Mutating a nanobody against a GDSL esterase/lipase

The target was a GDSL esterase/lipase from Pentapetalae: MTSQLAWTIEQLYQQGGRIFWIHNTGPLGCLPLCVGHKQPEPSDLDQNGCLKPYNEVAQEFNRQLKERVLNLRAQLSDAVLTYVDLYTAKYTLISEAEKYGFSDPLAQCCGSYGDSPFHCGRNTTVNGTEVIGGSCSNPSQYISWDSVHYSDAANQWVAQRIMDGSFSDPPVSITEACRKPPHF

The starting nanobody, numbered sequentially like the target, was: DVQLVESGGGSVQAGGSLRLSCAASGKIYVNYVMGWFRQAPGKEREGVAAGRRYGGRKYYADSVKGRFTVSLDNAENTVYLQMNSLKPEDTALYYCAARPLYFGGPLEKDAYAYWGQGTQVTVSS

Structure prediction before any mutation:
């Protein structure tokens, strides 16, 4: 996977690309799809209720991706490669959810896929109460919209930290990353 | 195939304490949320406290924060609600409940799939 990304960057570079904004992978073990569709052992859960083995796979991918970015910087010396740590941004949001106005960070607003499944986007009844569109009434309090997608509020939180450079290497805003470095 | 049996209710004077227990049996996965709800006469059932069996944090209604504590003993499949500084407005039928992790907030009654029979708590002034 990381070798295919590196090859793609090299191809874009050969075609004149010089500015690259590269996101790593988020904490996959914190997605409702992952935590809820398995019968995990207690030892597989971290202190936030996320699946450690899935997050370990994501972390290993991110380690390899960072190594590839460092090698590409050396090879493509007139290119600007910005590495964005989406994993840490999202895991911070998960671990500090209440601080940022979110409820249970592992719950989803729309649909259910466990023992009592129902589809996002379809009206249903849960314990005698109608659930319009298969969704909760207050989506801004959820990190996850459905089993794999973040809510609009959670995406805005992450995007603000990504765009201002808080999780970038080098620590640069996206607007500064698009500027050519000056000669001298 | 999940069964929940509450116990520990009773009568107590204002300012007193009670500890409710919920014995859980059946197939309760480690990623379930366990919750306590209450229903006073003439009122809707409301969420009181909740937590995941493993990992995560505990959630409390504003009316009980600092007074009530939910805890879980996973070895005994038991959920507790420690109720301190009880007030007459805490008088209600208290329910233990369980849900899969996926839909709704931890105190939203409509997200819960499994319910106990309830145990009465009466707080006299």
């Amino acid at each position: 996977m990381t070798s295919q990304l590196a090859w793609t960057i090299e191809q874009l570079y050969q075609q004149g690309g010089r500015i690259f904004w590269i996101h790593n992978t988020g904490p996959l073990g914190c997605l409702p799809l992952c935590v809820g569709h398995k019968q995990p052992e207690p030892s597989d859960l971290d202190q936030n209720g996320c699946l450690k083995p899935y997050n370990e796979v994501a972390q290993e991918f991110n380690r390899q991706l960072k190594e590839r970015v460092l090698n590409l910087r050396a090879q493509l010396s007139d290119a600007v490669l910005t590495y964005v740590d989406l994993y840490t941004a999202k895991y911070t949001l998960i671990s500090e959810a209440e601080k940022y106005g979110f409820s249970d960070p592992l719950a989803q607003c729309c649909g259910s896929y466990g023992d009592s499944p129902f589809h996002c986007g379809r009206n249903t009844t849960v314990n005698g109460t109608e659930v319009i569109g298969g969704s909760c009434s207050n989506p801004s309090q959820y990190i996850s919209w459905d089993s794999v997608h973040y809510s609009d509020a959670a995406n805005q939180w992450v995007a603000q930290r990504i765009m201002d450079g808080s999780f970038s290497d080098p620590p640069v805003s996206i607007t500064e990353a698009c500027r050519k470095p000056p000669h001298f | 195939d999940v069964q929940l049996v509450e116990s520990g209710g009773g009568s107590v004077q204002a300012g007193g304490s009670l500890r409710l227990s919920c014995a859980a049996s059946g197939k309760i996965y480690v990623n379930y949320v366990m919750g306590w709800f209450r229903q006073a006469p003439g009122k809707e059932r409301e969420g009181v406290a909740a937590g995941r069996r493993y990992g995560g944090r505990k959630y409390y209604a504003d009316s009980v924060k600092g007074r009530f504590t939910v805890s879980l003993d996973n070895a005994e499949n038991t959920v507790y609600l420690q109720m301190n500084s009880l007030k007459p407005e805490d008088t209600a039928l208290y329910y233990c409940a369980a849900r899969p992790l996926y839909f709704g907030g931890p105190l939203e009654k409509d997200a819960y799939a499994y319910w106990g029979q309830g145990t009465q708590v009466t707080v006299s002034s």

All structures and binding effects here were computed, and only experiments could confirm them.

1. The first step put histidine in place of Pro100, serine in place of Phe103 and methionine in place of Glu108, all in CDR3. Pro100 had grazed the target's Asp115 and Glu108 its Tyr142, while Phe103 lay against its Cys109, Phe118, Val131, Ser135 and Cys136. The bottom line on these mutations was poorer predicted binding, so the starting design stayed the parent. No reliable pose emerged, perhaps because serine could not cover that largely nonpolar patch.

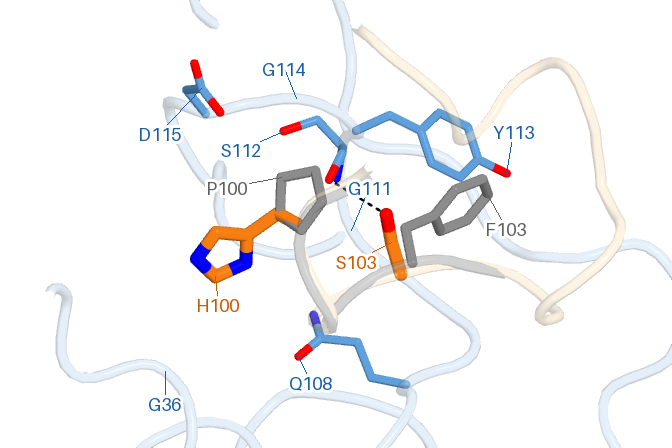
Serine in place of Phe103 and histidine in place of Pro100, with old side chains gray, new ones orange and target residues, including Gln108, Tyr113 and Asp115, blue. Throughout, dashed lines are the polar contacts of just the one model drawn; the discussion ignores those that don't recur across predictions.

2. Next came asparagine in place of Leu101 and leucine in place of Tyr102. Leu101 had touched the target's Val35 and Leu106; Tyr102 had covered its Pro32, Val35, Gly36 and Gln108, hydrogen-bonding to the Gly36 backbone. The result was predicted to bind more tightly and became the parent. Asn101 hydrogen-bonded to the target backbone at Ser112 and Gly114, while Leu102 kept most of the packing and a backbone pairing with Gln108. The new polar contacts may have outweighed the lost ones.

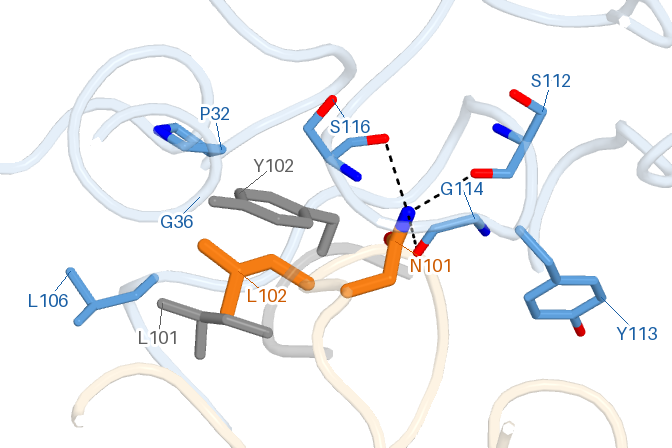
Leucine in place of Tyr102 and asparagine in place of Leu101, near the target's Pro32, Ser112 and Gly114.

3. This step put asparagine in place of Tyr29 in CDR1, phenylalanine in place of Arg52 in CDR2 and asparagine in place of Asp110. These had, respectively, hydrogen-bonded to the target's Gln39, formed a salt bridge with its Asp104 and rested on its Tyr113. Introducing them brought a steep decline in predicted binding, and the parent stayed. The pose was uncertain, but phenylalanine's lack of a polar group for Asp104 plausibly contributed.

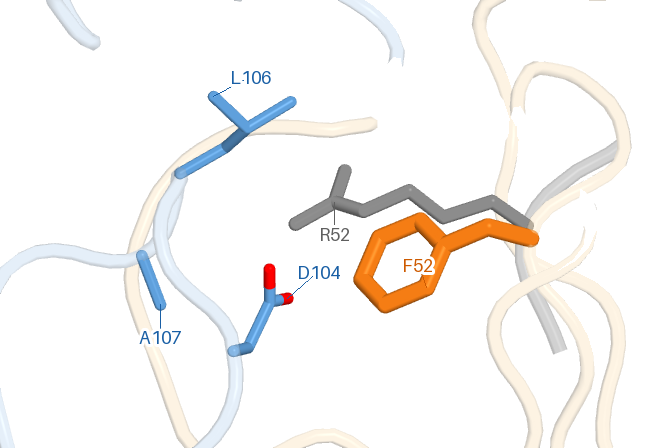
Phenylalanine in place of Arg52, laid onto the parent's pose beside the target's Asp104 and Leu106.

4. Here we had tyrosine in place of Pro100, which leaned on the target's Asp115, and leucine in place of Phe103, now lying along its Gln108 to Tyr113, Gly134 and Ser135. The variant lost much of its predicted affinity and was dropped. It had no dependable pose. As in step 1, position 100 had grown and position 103 had lost its ring, and either could have been responsible.

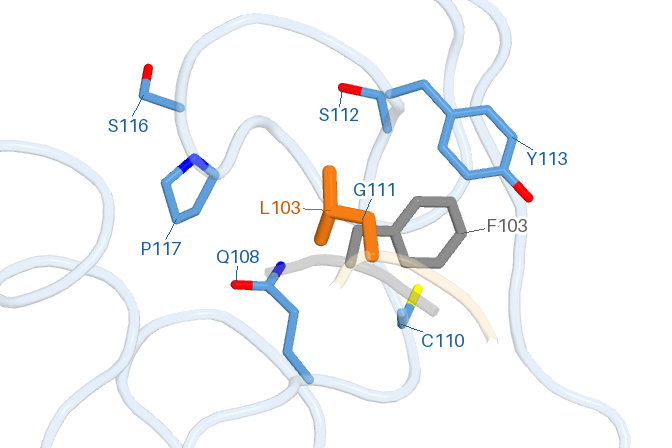
Leucine in place of Phe103, laid onto the parent's pose near the target's Gln108, Cys110 and Tyr113.

5. Then came tyrosine in place of Arg52, alanine in place of Gly55 and leucine in place of Gly105. Arg52 had engaged the target's Asp104 and Leu106, Gly55 had brushed its Asp46 to Gly49, and Gly105 had made a backbone hydrogen bond to its Tyr142. With these mutations the modelled interaction was greatly reinforced, and they were carried forward. Tyr52 hydrogen-bonded to Asp104, which also gained a salt bridge from the binder's Arg99, while Ala55 made little contact. Leu105 kept the backbone bond and settled against the target's Ser103, Gln141 and Tyr142, probably helping by covering surface that glycine left bare.

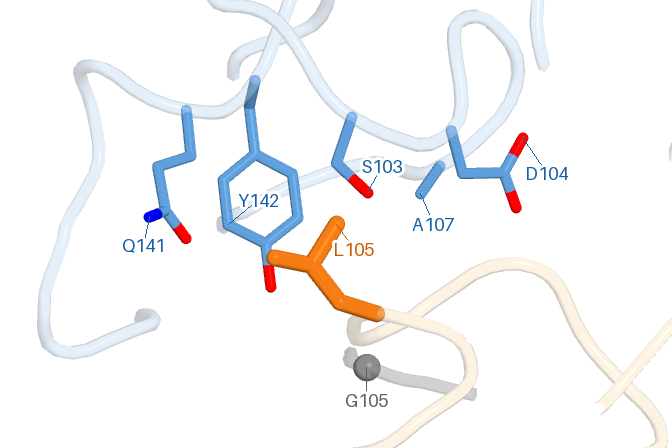
Leucine in place of Gly105, beside the target's Ser103, Gln141 and Tyr142.

6. This step put serine in place of Pro100, tyrosine in place of Phe103 and glutamate in place of Asp110. Pro100 had touched the target's Gly114 and Asp115, Phe103 its Gln108 to Tyr113 and Gly134, and Asp110, lightly, its Tyr113. The predicted effect on binding was positive, giving a new parent. Ser100 hydrogen-bonded to the target's Asp115, Tyr103 lay against its Cys109, Phe118, Val126 and Val131, and Glu110 reached its Asn127 and Thr129. A small polar residue at 100 and a ring at 103 seemed to suit these surfaces.

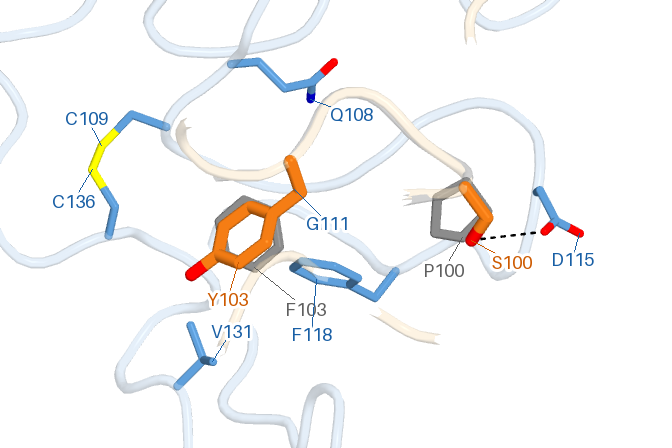
Tyrosine in place of Phe103 and serine in place of Pro100, near the target's Cys109, Asp115, Phe118 and Val131.

7. We then had alanine in place of Ser100, the partner of the target's Asp115, and alanine in place of Pro106, which rested on its Asp104. The bottom line was much poorer predicted binding, and the parent stood. Ala100 made no lasting contact, Ala106 hardly reached Asp104, and the binder's bonds to the target's Asn127 disappeared. Losing both a hydroxyl and proline's rigidity may have loosened CDR3.

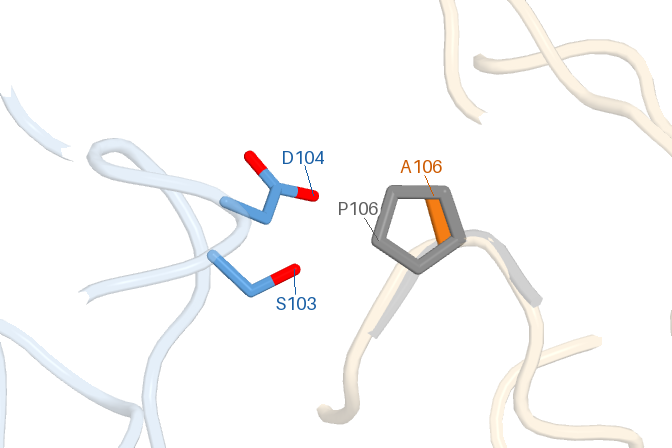
Alanine in place of Pro106, beside the target's Ser103 and Asp104.

8. Next came tyrosine in place of Leu105, which lay against the target's Ser103, Gln141 and Tyr142, and histidine in place of Ala113, which skimmed its Asn127. The result was predicted to bind far more loosely than the parent and was set aside. His113 made only glancing contacts. Tyr105 kept the backbone bond but no longer nestled against Gln141 or Tyr142, and the binder's Glu108 lost its hydrogen bonds to the target's Asn138 and Tyr142. The ring may have fitted poorly.

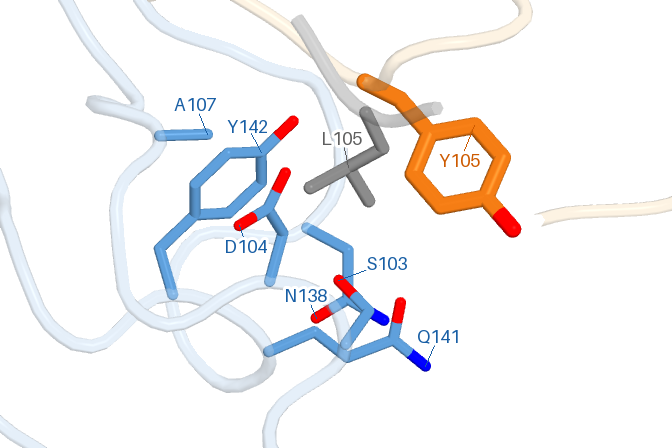
Tyrosine in place of Leu105, near the target's Ser103, Gln141 and Tyr142.

9. This step put lysine in place of Arg99, salt-bridged to the target's Asp104, and glycine in place of Leu105, seated by its Gln141 and Tyr142. Introducing them brought a decline in predicted binding, so neither was kept. Lys99 found no steady partner, and Gly105 retained only the backbone bond to Tyr142. The lost salt bridge or the lost packing could have explained it.

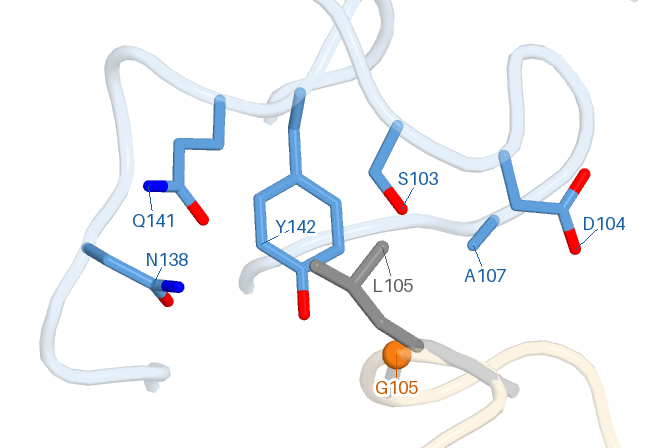
Glycine in place of Leu105, near the target's Ser103, Gln141 and Tyr142.

10. Here we had valine in place of Leu105, again beside the target's Tyr142, and phenylalanine in place of Tyr112, whose backbone bonded to its Asn127. The variant lost considerable predicted affinity, leaving the parent in place. With no trustworthy pose, contacts offered no explanation, though valine is shorter than leucine and branches closer to the backbone.

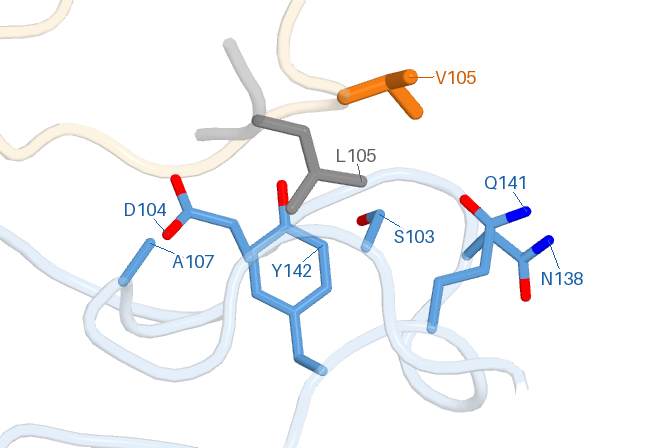
Valine in place of Leu105, near the target's Ser103, Gln141 and Tyr142.

11. Then came glycine in place of Tyr59, arginine in place of Leu105 and serine in place of Ala111. These had contacted, respectively, the target's Asp104, its Ser103, Gln141 and Tyr142, and, faintly, its Asn127. With these mutations the modelled interaction was badly undermined, and they were discarded. No pose was convincing; removing a ring and putting a charge into leucine's site were both plausible costs.

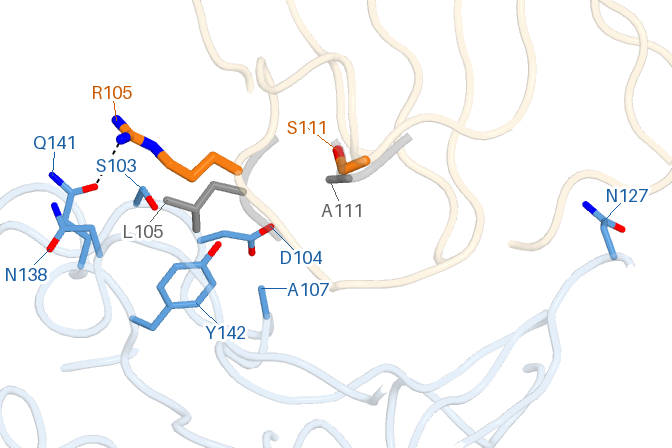
Arginine in place of Leu105 and serine in place of Ala111, near the target's Asn127, Gln141 and Tyr142.

12. This step put arginine in place of Tyr52, threonine in place of Gly56 and lysine in place of Arg99. Tyr52 and Arg99 had both bonded to the target's Asp104, while Gly56 had grazed its Gln47. The predicted effect on binding was positive, and this became the parent. Arg52 formed a salt bridge with Asp104 and lay against the target's Leu106, Thr56 paired backbones with Gln47, and Lys99 again had no stable contact. Arg52 may have taken over Arg99's role, a compensation missing in step 9.

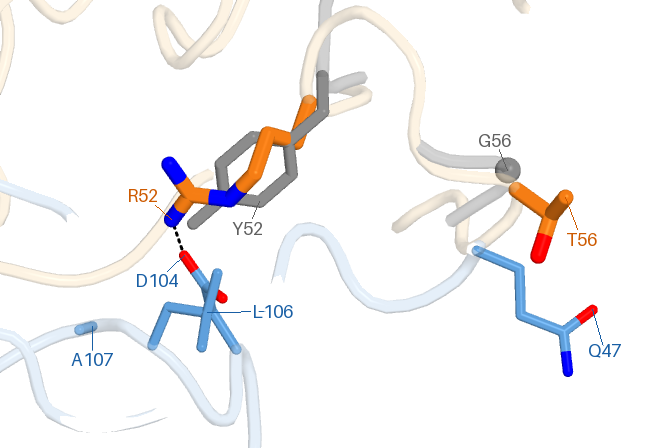
Arginine in place of Tyr52 and threonine in place of Gly56, near the target's Gln47, Asp104 and Leu106.

13. Next we had aspartate in place of Gly104, which paired backbones with the target's Gln108, and aspartate in place of Tyr114, which brushed its Asp115. The bottom line was much poorer predicted binding, so the parent remained. The binder's Asp104 kept the pairing and added a hydrogen bond to the target's Tyr142, but Asp114 made no steady contact, and Asn101 and Tyr103 lost packing. Extra negative charge may have been unwelcome near the target's own aspartates.

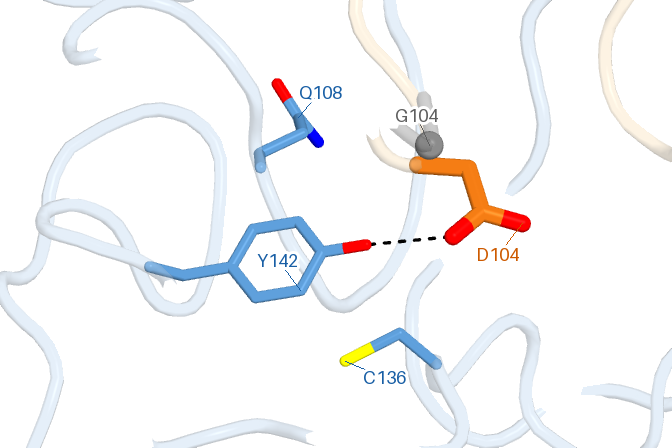
Aspartate in place of Gly104, near the target's Gln108, Cys136 and Tyr142.

14. Here came serine in place of Tyr54, asparagine in place of Tyr59 and proline in place of Leu105. The tyrosines had rested on the target's Pro42 and Asp104, and the leucine on its Ser103, Gln141 and Tyr142. The result was predicted to bind far more loosely and was not kept. Ser54 made only light contacts, Asn59 bonded to the target's Ser103 backbone, and Pro105 retained just Tyr142. The new bond probably could not repay so much lost packing.

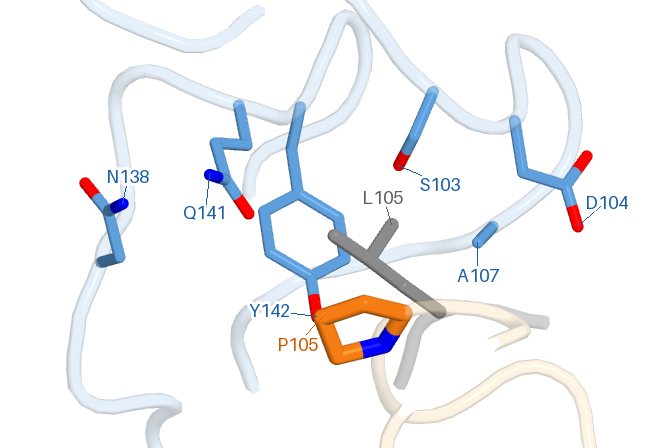
Proline in place of Leu105, near the target's Ser103, Gln141 and Tyr142.

15. This step put histidine in place of Asn101, valine in place of Leu102 and asparagine in place of Leu105. These had touched, respectively, the target's Ser112, its Pro32, Val35 and Gln108, and its Ser103, Gln141 and Tyr142. Introducing them brought a steep decline in predicted binding, and the parent stayed. The pose shifted: His101 reached the target's Phe118, Val102 moved to its Cys109 and Tyr142, and Asn105 had no steady partner. Both leucines may have helped hold CDR3 in position.

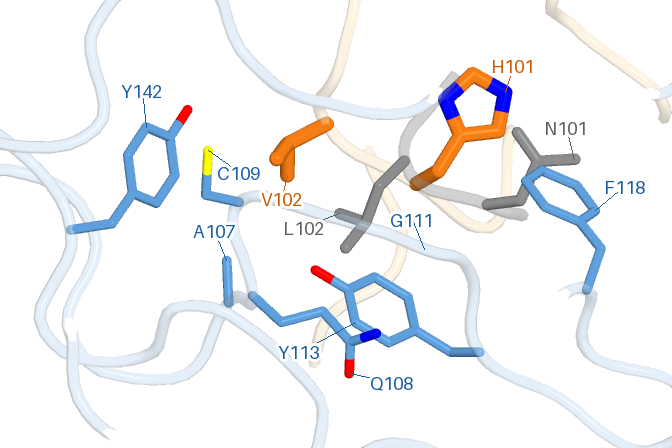
Valine in place of Leu102 and histidine in place of Asn101, with the parent laid onto the new pose near the target's Cys109, Phe118 and Tyr142.

The best design came from step 12. It had a confidently modelled interface and was predicted to bind far better than the start: DVQLVESGGGSVQAGGSLRLSCAASGKIYVNYVMGWFRQAPGKEREGVAAGRRYATRKYYADSVKGRFTVSLDNAENTVYLQMNSLKPEDTALYYCAAKSNLYGLPLEKEAYAYWGQGTQVTVSS

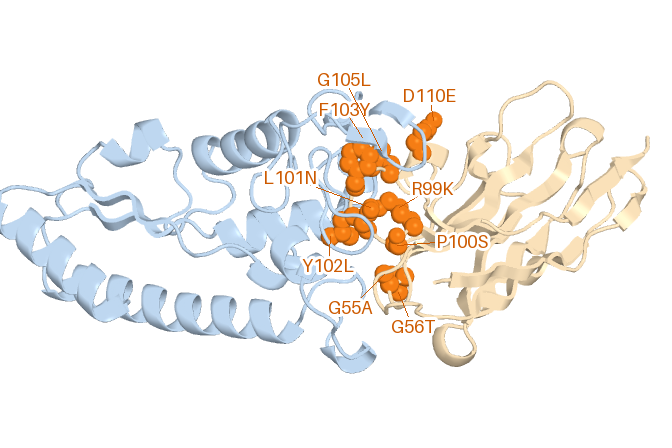
The final complex, with the target pale blue, the binder pale orange and side chains that differ from the start as orange spheres.

So what did this target want? Mutations always came in groups, so individual roles remained inferences. In CDR3, the predictions favored leucine at 105 against the target's Ser103, Gln141 and Tyr142, an aromatic ring at 103 against its Cys109, Phe118 and Val131, and leucine at 102 against its Pro32 and Val35. They favored small polar residues at 100 and 101, facing the target's Asp115 and Ser112, with glycine at 104 pairing backbones with its Gln108. The target's Asp104 was best served by arginine or tyrosine at 52, with Tyr59 and Pro106 alongside, while the binder's Tyr29 and Tyr54 covered the target's Gln39 and Pro42. The predictions disfavored variants that replaced Leu105, put bulk at 100, removed the rings at 54, 59 or 103, or added aspartates at 104 and 114.